The target is an ABC transporter related protein from Frankiaceae.

Target sequence: MTHGANPRAGEVRLVGLTHHLPGAPGAALVGVDLSVAAGQSLALVGPVGAGKTTVLRLVAGLETPTDGHALVDGVDVAGLSVARRPVAAVFGRYGLFPFLDVAANVAFGLRGGAPELRGRAPATPAGQAGTSRRVREALELVRMGDYARRRPPQLSAAHQQRVAIARALVRRPKVLVLDEPLGTLDDEGLRVRLAEDLRVLHRQVGVTLLYATRSAGEASAVADRVAVLAEGRLVLEARPADDAVARSDGAEDHTDAVSTGDALLTEDDGTDAGAPAA

Starting minibinder sequence: MIKFTKEELKALIKFQKKVLKNLKKLINGEIDKNEYFKKVFGDDEFSKYTDKIGLNEENLKQKLEQFGPDELNIYFEEMLDALEDMLEELEEE

This is the structural model for those sequences.
């Protein structure tokens, strides 16, 4: 039996992460400290303007923070060239190039040198057979293997998202960043279902995942941990899932350990017994 | 995959540079959205190429409204890189 841990996954640490956007009256992020273990998933939840996209852009190396650090396996991403950054990002409100078929969109992830980031160094092509195999494997991971010759306009929005994720995964990044990847879908039930599918995908791939969303339900469906951002500050991290399970028979509630932010993560756990009790 | 001639790729690259140049002006506040679309789509120079791949004014308006100009700038810079890589590969054949 092979090991369970994926050595390619990378730990993410945010250390005093602070950033000011040009023209904004205040900081977009104020001293954010956060760590995500290698192979874990973490969802960032918060309203528009809370700083979620800014965190993800800084982790992906698309901007340099005003102060503090975003580290992957202890290496500051701001000090790395775009081609060397171990982070693949899907700002998934748009992802695919309509003039390329599915296979070519995924293969494009190999040519950039850096995962879908601007200023790319030319990737050294793997041999033709190796490139085709990586593309096919990435498409199989997202269950899009039969669509390799389709073009994005021939795909549903959900299928286009799967292809964008395959494009990010084809370089086998240490960290995958998804910024509101389901935000263009209006159907809440569909978004939650696709978020559950992404959780399954994440477990199969084993990459470290950062996922930004405005929806607490979506966050809980996709990620192991949830962190709440408000006004550029980290205000709450998820309670361990074992606390929720440990409350099974009510005889011994050690419940008061850090239950200050129950509004976002555990509202459905019977905190208020208003739900129908059958 | 759409097969493009070298001339088609060069035209699309030129169009994409026009899109990006004016998008930076929009981001900087030098022009508004109406002026942006007039500058990018005000003539038909590229329409036979851009319509073929769905890069038309209606689709760009939807993307701009959904994502805002900063996020769209990233997308279009990546698209320009993709087009330039395609041209380079075609010239090497």
């Amino acid at each position: 039996m092979t090991h369970g841990a994926n050595p390619r996954a990378g730990e993410v640490r945010l250390v005093g992460l602070t950033h000011h956007l040009p023209g904004a009256p205040g900081a977009a992020l104020v001293g954010v400290d956060l760590s995500v273990a290698a192979g874990q998933s973490l969802a960032l939840v918060g309203p528009v303007g809370a700083g979620k996209t800014t965190v993800l852009r800084l982790v992906a190396g698309l901007e340099t923070p005003t102060d503090g650090h975003a580290l992957v396996d202890g290496v500051d991403v701001a000090g790395l060239s775009v081609a060397r950054r171990p982070v693949a990002a899907v700002f998934g409100r748009y992802g695919l190039f309509p003039f390329l078929d599915v296979a070519a969109n995924v293969a494009f992830g190999l040519r950039g040198g850096a995962p879908e980031l601007r200023g790319r160094a030319p990737a050294t092509p793997a041999g033709q057979a190796g490139t085709s195999r990586r593309v096919r494997e990435a498409l199989e991971l997202v269950r899009m293997g039969d669509y390799a010759r389709r073009r994005p306009p021939q795909l549903s929005a959900a299928h286009q998202q799967r292809v964008a994720i395959a494009r990010a995964l084809v370089r086998r990044p240490k960290v995958l960043v998804l910024d509101e990847p389901l935000g263009t879908l209006d159907d809440e039930g569909l978004r939650v279902r696709l978020a559950e599918d992404l959780r399954v995908l994440h477990r199969q791939v084993g990459v470290t995942l950062l996922y930004a969303t405005r929806s607490a339900g979506e966050a809980s469906a996709v990620a192991d941990r949830v962190a709440v951002l408000a006004e550029g500050r980290l205000v709450l991290e998820a309670r361990p899932a074992d606390d929720a399970v440990a409350r099974s028979d009510g005889a011994e509630d050690h419940t008061d350990a850090v239950s200050t932010g129950d509004a976002l993560l555990t509202e459905d756990d019977g905190t208020d017994a208003g739900a129908p009790a059958a | 995959m759409i097969k493009f001639t070298k001339e088609e790729l060069k035209a699309l690259i030129k169009f994409q540079k026009k899109v990006l140049k004016n998008l930076k002006k929009l981001i900087n506040g030098e022009i508004d959205k109406n002026e942006y679309f007039k500058k990018v789509f005000g003539d038909d120079e590229f329409s036979k190429y851009t319509d073929k791949i769905g890069l038309n004014e209606e689709n760009l308006k939807q993307k701009l409204e959904q994502f805002g100009p900063d996020e769209l700038n990233i997308y279009f810079e990546e698209m320009l890189d993709a087009l330039e890589d395609m041209l380079e590969e075609l010239e090497e054949e």

All structures and effects described here are computed, and none has been confirmed by experiment.

The first mutant is F67Y+I74D+E89Y, and predicted binding worsens sharply against its parent, the starting design. In the parent, binder Phe67 rests against target Arg93 and Thr184, Ile74 grazes target Arg57, and Glu89 forms a salt bridge with target Arg111. The mutant cannot be placed reliably, so the source of the damage is unclear. The parent stays.

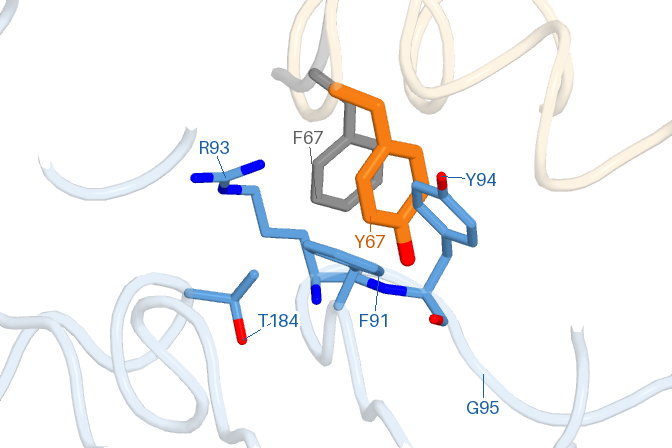
F67Y laid onto the parent's pose near target Arg93 and Thr184, with the old side chain gray, the new one orange and target residues blue. The close-ups each come from a single predicted structure, whose polar contacts are dashed; only those that persist from model to model count as bonds in the text.

The sequence containing F67M+E71G+E89V is predicted to bind more loosely and is dropped. It removes the binder glutamates that pair with target Arg93 and Arg111, and glycine may also destabilize binder helix 5. Both explanations are tentative, since the mutant's position on the target is uncertain.

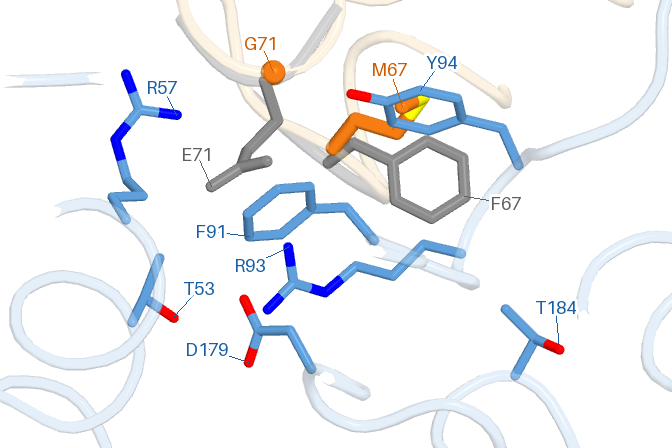
F67M+E71G laid onto the parent's pose near target Arg57, Arg93 and Thr184.

With G54Q+L83F+E92K, predicted affinity holds steady, and the parent is retained. Binder Phe83 lies against target Phe99 as leucine did, Gln54 only brushes target Pro98 and Pro153, and position 92 makes no lasting contact. The binder shifts, and its Met86 loses touch with target Leu100.

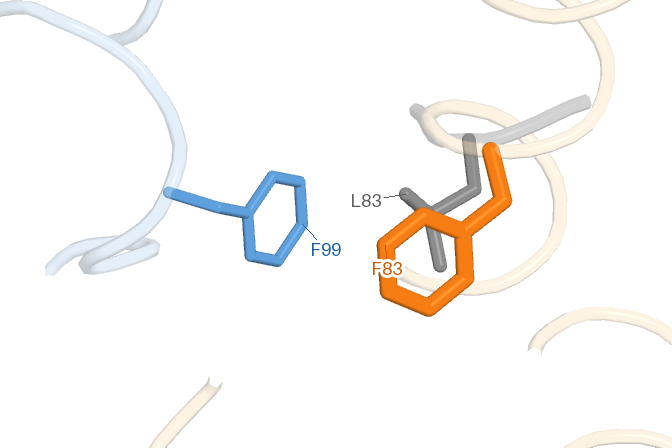
L83F beside target Phe99.

For Q66E+F67M+D70F+D81E, the predicted verdict is favorable, and this mutant becomes the parent. Binder Glu66 and Glu81 form new salt bridges with target Arg93 and Arg111, respectively, and in the shifted pose Glu71 pairs with target Arg57. Binder Met67 gives up the phenylalanine's packing, while Phe70 just reaches Arg57. Better charge pairing plausibly explains the gain, though no substitution is isolated.

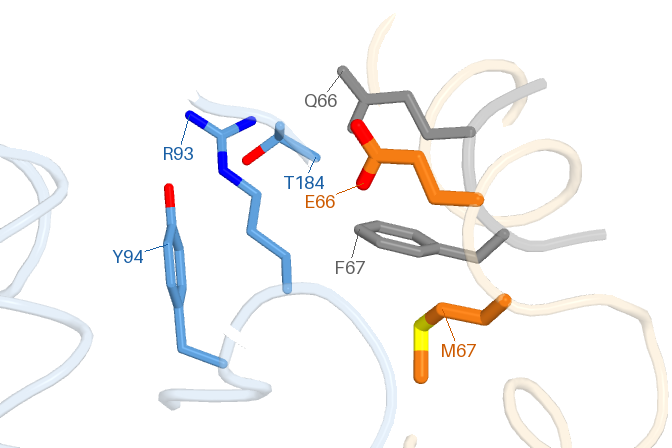
Q66E+F67M near target Arg93, Tyr94 and Thr184.

The E71Y+I74V mutant is expected to bind about as tightly as the parent and is not kept. Binder Tyr71 loses the salt bridge to target Arg57 but nestles among target Thr53, Arg57, Leu62 and Phe91, hydrogen bonding to Asp179. Binder Val74 skims target Leu62, and Met67 meets target Tyr94. Gains and losses may cancel.

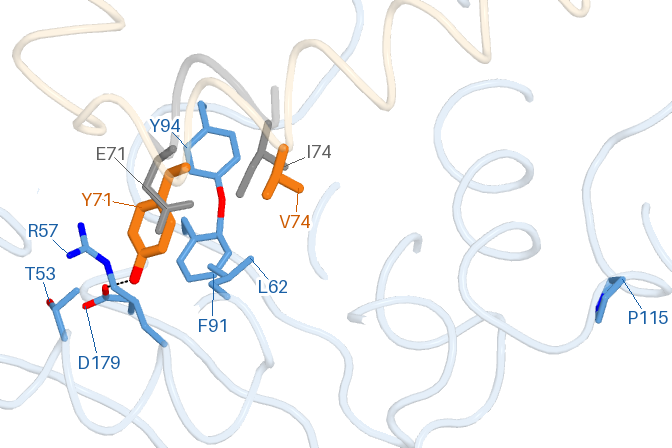
E71Y+I74V among target Thr53, Arg57, Leu62, Phe91 and Asp179.

Next is E81V+A82F: predicted binding worsens greatly, and the parent stays. Valine cannot keep binder Glu81's salt bridge to target Arg111. Binder Ala82 sits against target Phe99 and Phe108, where a phenylalanine may be too bulky. No dependable pose emerges to separate these explanations.

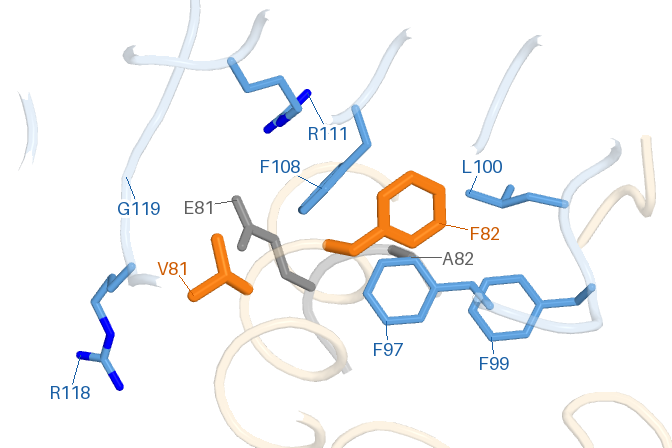
E81V+A82F laid onto the parent's pose near target Phe99, Phe108 and Arg111.

The sequence containing I2V+E71Y is predicted to bind more tightly and becomes the parent. Binder Val2 keeps isoleucine's backbone hydrogen bond to target Phe99 and its packing against Phe99 and Arg151. The pose moves, and binder Tyr71 leans on target Arg57 and Phe91, replacing the salt bridge. E71Y brings no gain alongside I74V, so the accompanying substitution seems to matter, although the contacts do not show why.

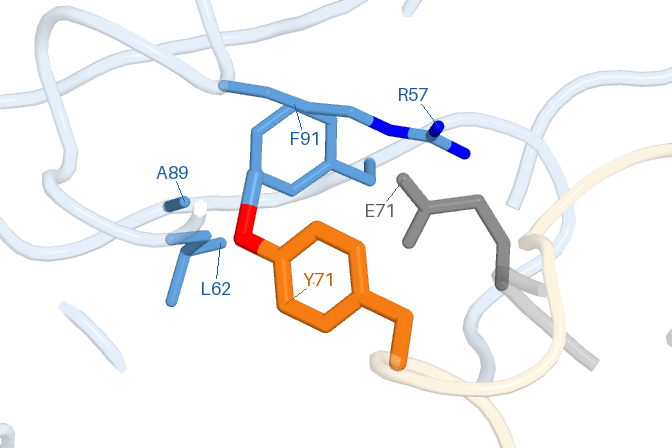
E71Y near target Arg57, Leu62 and Phe91.

With K52Q+G54M+L83V, predicted affinity falls steeply, and the mutant is discarded. Binder positions 52 and 54 lose faint contacts with target Phe99 and Pro98, while Val83 still meets Phe99. The binder moves, parting its Val2 from target Arg151 and breaking its Glu66 salt bridge to target Arg93. Losing a flexible loop glycine or shortening Leu83 could be behind the movement.

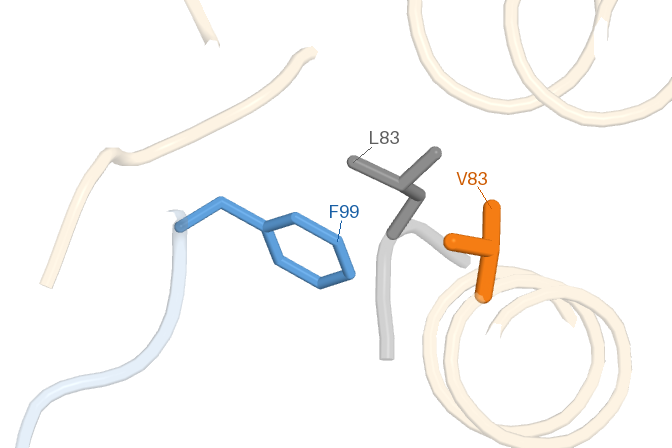
L83V beside target Phe99.

For I27K+F76L+E93Q, the computed verdict is favorable, making it the new parent. None of these binder positions holds a contact with the target before or after, so the interface does not explain the gain. An effect on the binder's own fold or charge is possible.

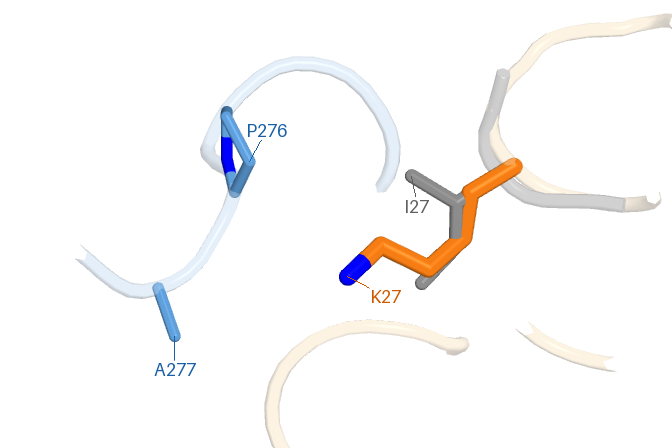
I27K near target Pro276 and Ala277, with the old binder laid onto the new pose.

The E45K+Y71G+E84K mutant is expected to bind less tightly than the parent, which stays. In this parent, binder Tyr71 contacts target Thr53, Arg57 and Phe91 and hydrogen bonds to Arg57 and Asp179. Glycine loses all of this, and binder Glu66 moves its packing from target Arg93 to Thr184. The missing tyrosine is the likeliest cause, though the lysines, which make no stable contact, add positive charge that may not suit an arginine-rich site.

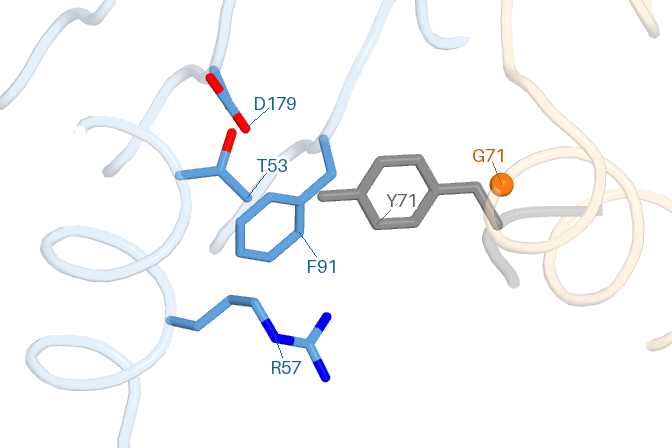
Y71G among target Thr53, Arg57, Phe91 and Asp179.

Next is V19A+K63R+A82V: predicted binding improves, and all three substitutions carry forward. Binder Val82 keeps alanine's contacts with target Phe97, Phe99 and Phe108 and adds Leu100, suggesting a fuller fit in this hydrophobic patch. Binder Arg63 grazes target Leu96, and position 19 stays off the interface. The gain comes despite a shift that breaks the salt bridge between binder Glu66 and target Arg93.

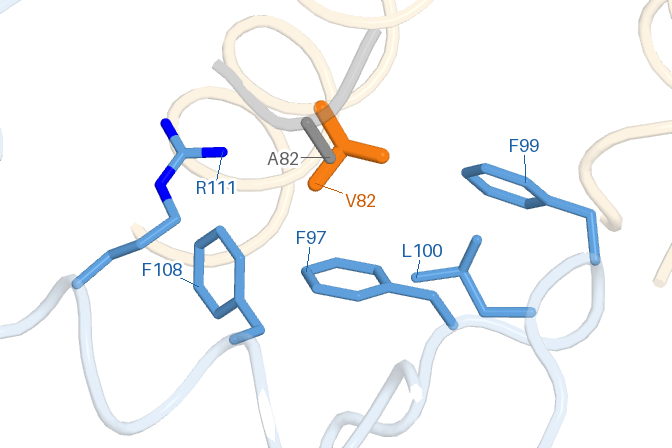
A82V among target Phe97, Phe99, Leu100 and Phe108.

The sequence containing V2I+A19V+Y71D+E78Q is predicted to bind far more loosely and is rejected. The reversions at binder positions 2 and 19 leave their contacts unchanged. Binder Asp71 forms a salt bridge with target Arg57 but forfeits the tyrosine's packing and its hydrogen bond to target Asp179. In the altered pose, binder Gln78 loses target Phe97, and binder Phe70 loses target Leu62. One charge pair apparently cannot make up for these losses.

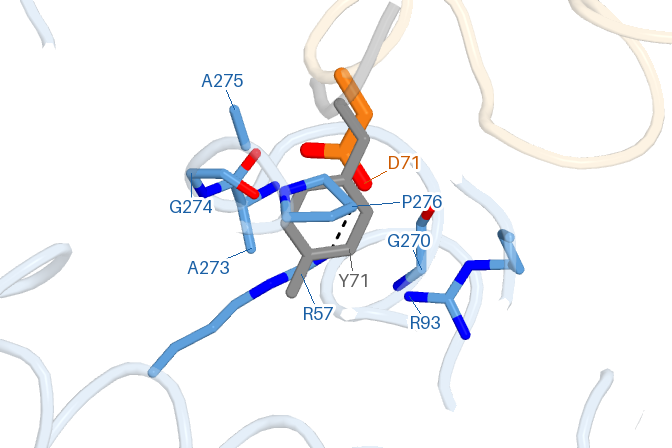
Y71D near target Arg57 and Arg93.

With K14E+F41H+L90K, modelled affinity holds steady, and the parent is retained. These positions, in binder helices 1, 2 and 5, do not engage the target in either design, which fits the neutral result.

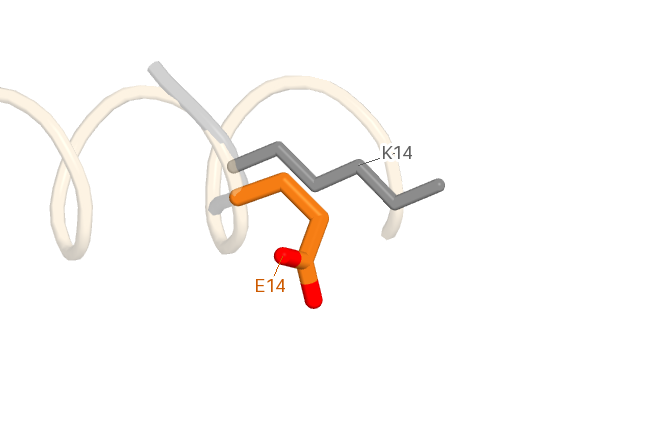
K14E, with no target residue close enough to draw.

For T5S+F70D+E84K, the predicted verdict is unfavorable, so the parent stands. Binder Phe70 lies across target Arg57, Leu62 and Glu63, whereas aspartate only brushes Arg57. Binder positions 5 and 84 make no lasting contact, so the lost ring is the probable cause, perhaps compounded by repulsion from target Glu63.

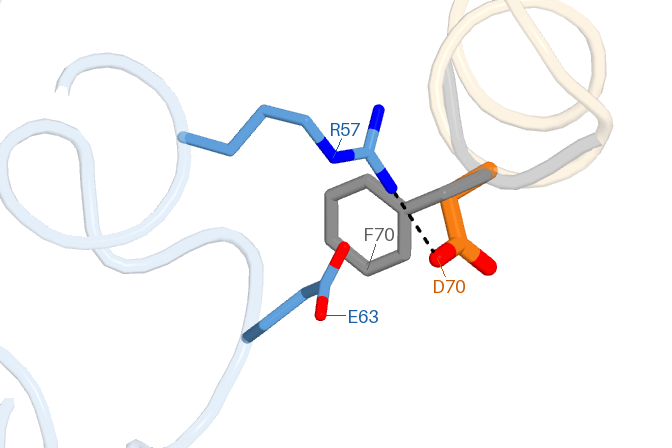
F70D near target Arg57 and Glu63, with the old binder laid onto the new pose.

The best design carries I2V+V19A+I27K+K63R+Q66E+F67M+D70F+E71Y+F76L+D81E+A82V+E93Q. It is predicted to bind far better than the start, with a confidently modelled interface.

Final sequence: MVKFTKEELKALIKFQKKALKNLKKLKNGEIDKNEYFKKVFGDDEFSKYTDKIGLNEENLKQRLEEMGPFYLNIYLEEMLEVLEDMLEELEEQ

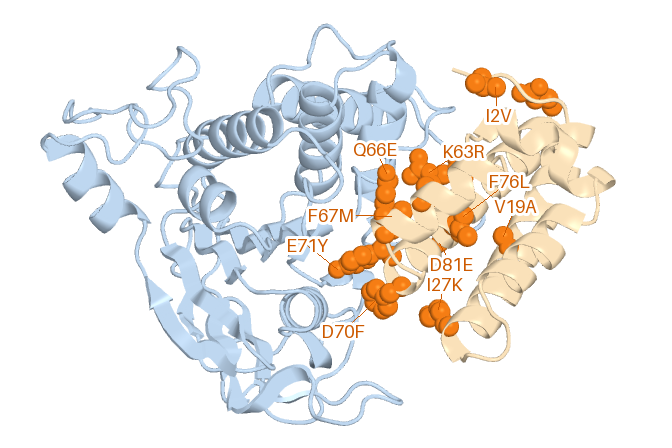
The final complex, with the target pale blue, the binder pale orange and side chains that differ from the start as orange spheres.

The predictions favor a binder that covers target Phe97, Phe99, Leu100 and Phe108 with hydrophobic side chains. Binder helix 5 supplies Tyr75, Met79, Val82, Leu83 and Met86, supported by Met1, Phe4, Ile53 and the backbone hydrogen bond from Val2. A compact side chain such as valine seems to suit position 82. Near target Arg57, aromatic rings are favored: binder Phe70 for packing, and Tyr71 for packing plus a hydrogen bond to target Asp179. Acidic binder residues, Glu81 and Asp85, pair with target Arg111.

The predictions disfavor glycine or aspartate at binder position 71, giving up the ring at 70, and a bulky residue at 82 combined with loss of the acid at 81. K52Q+G54M+L83V is also best avoided, as is replacing Glu89, which accompanies two losses. Each of these lessons is inferred from mutants carrying several substitutions.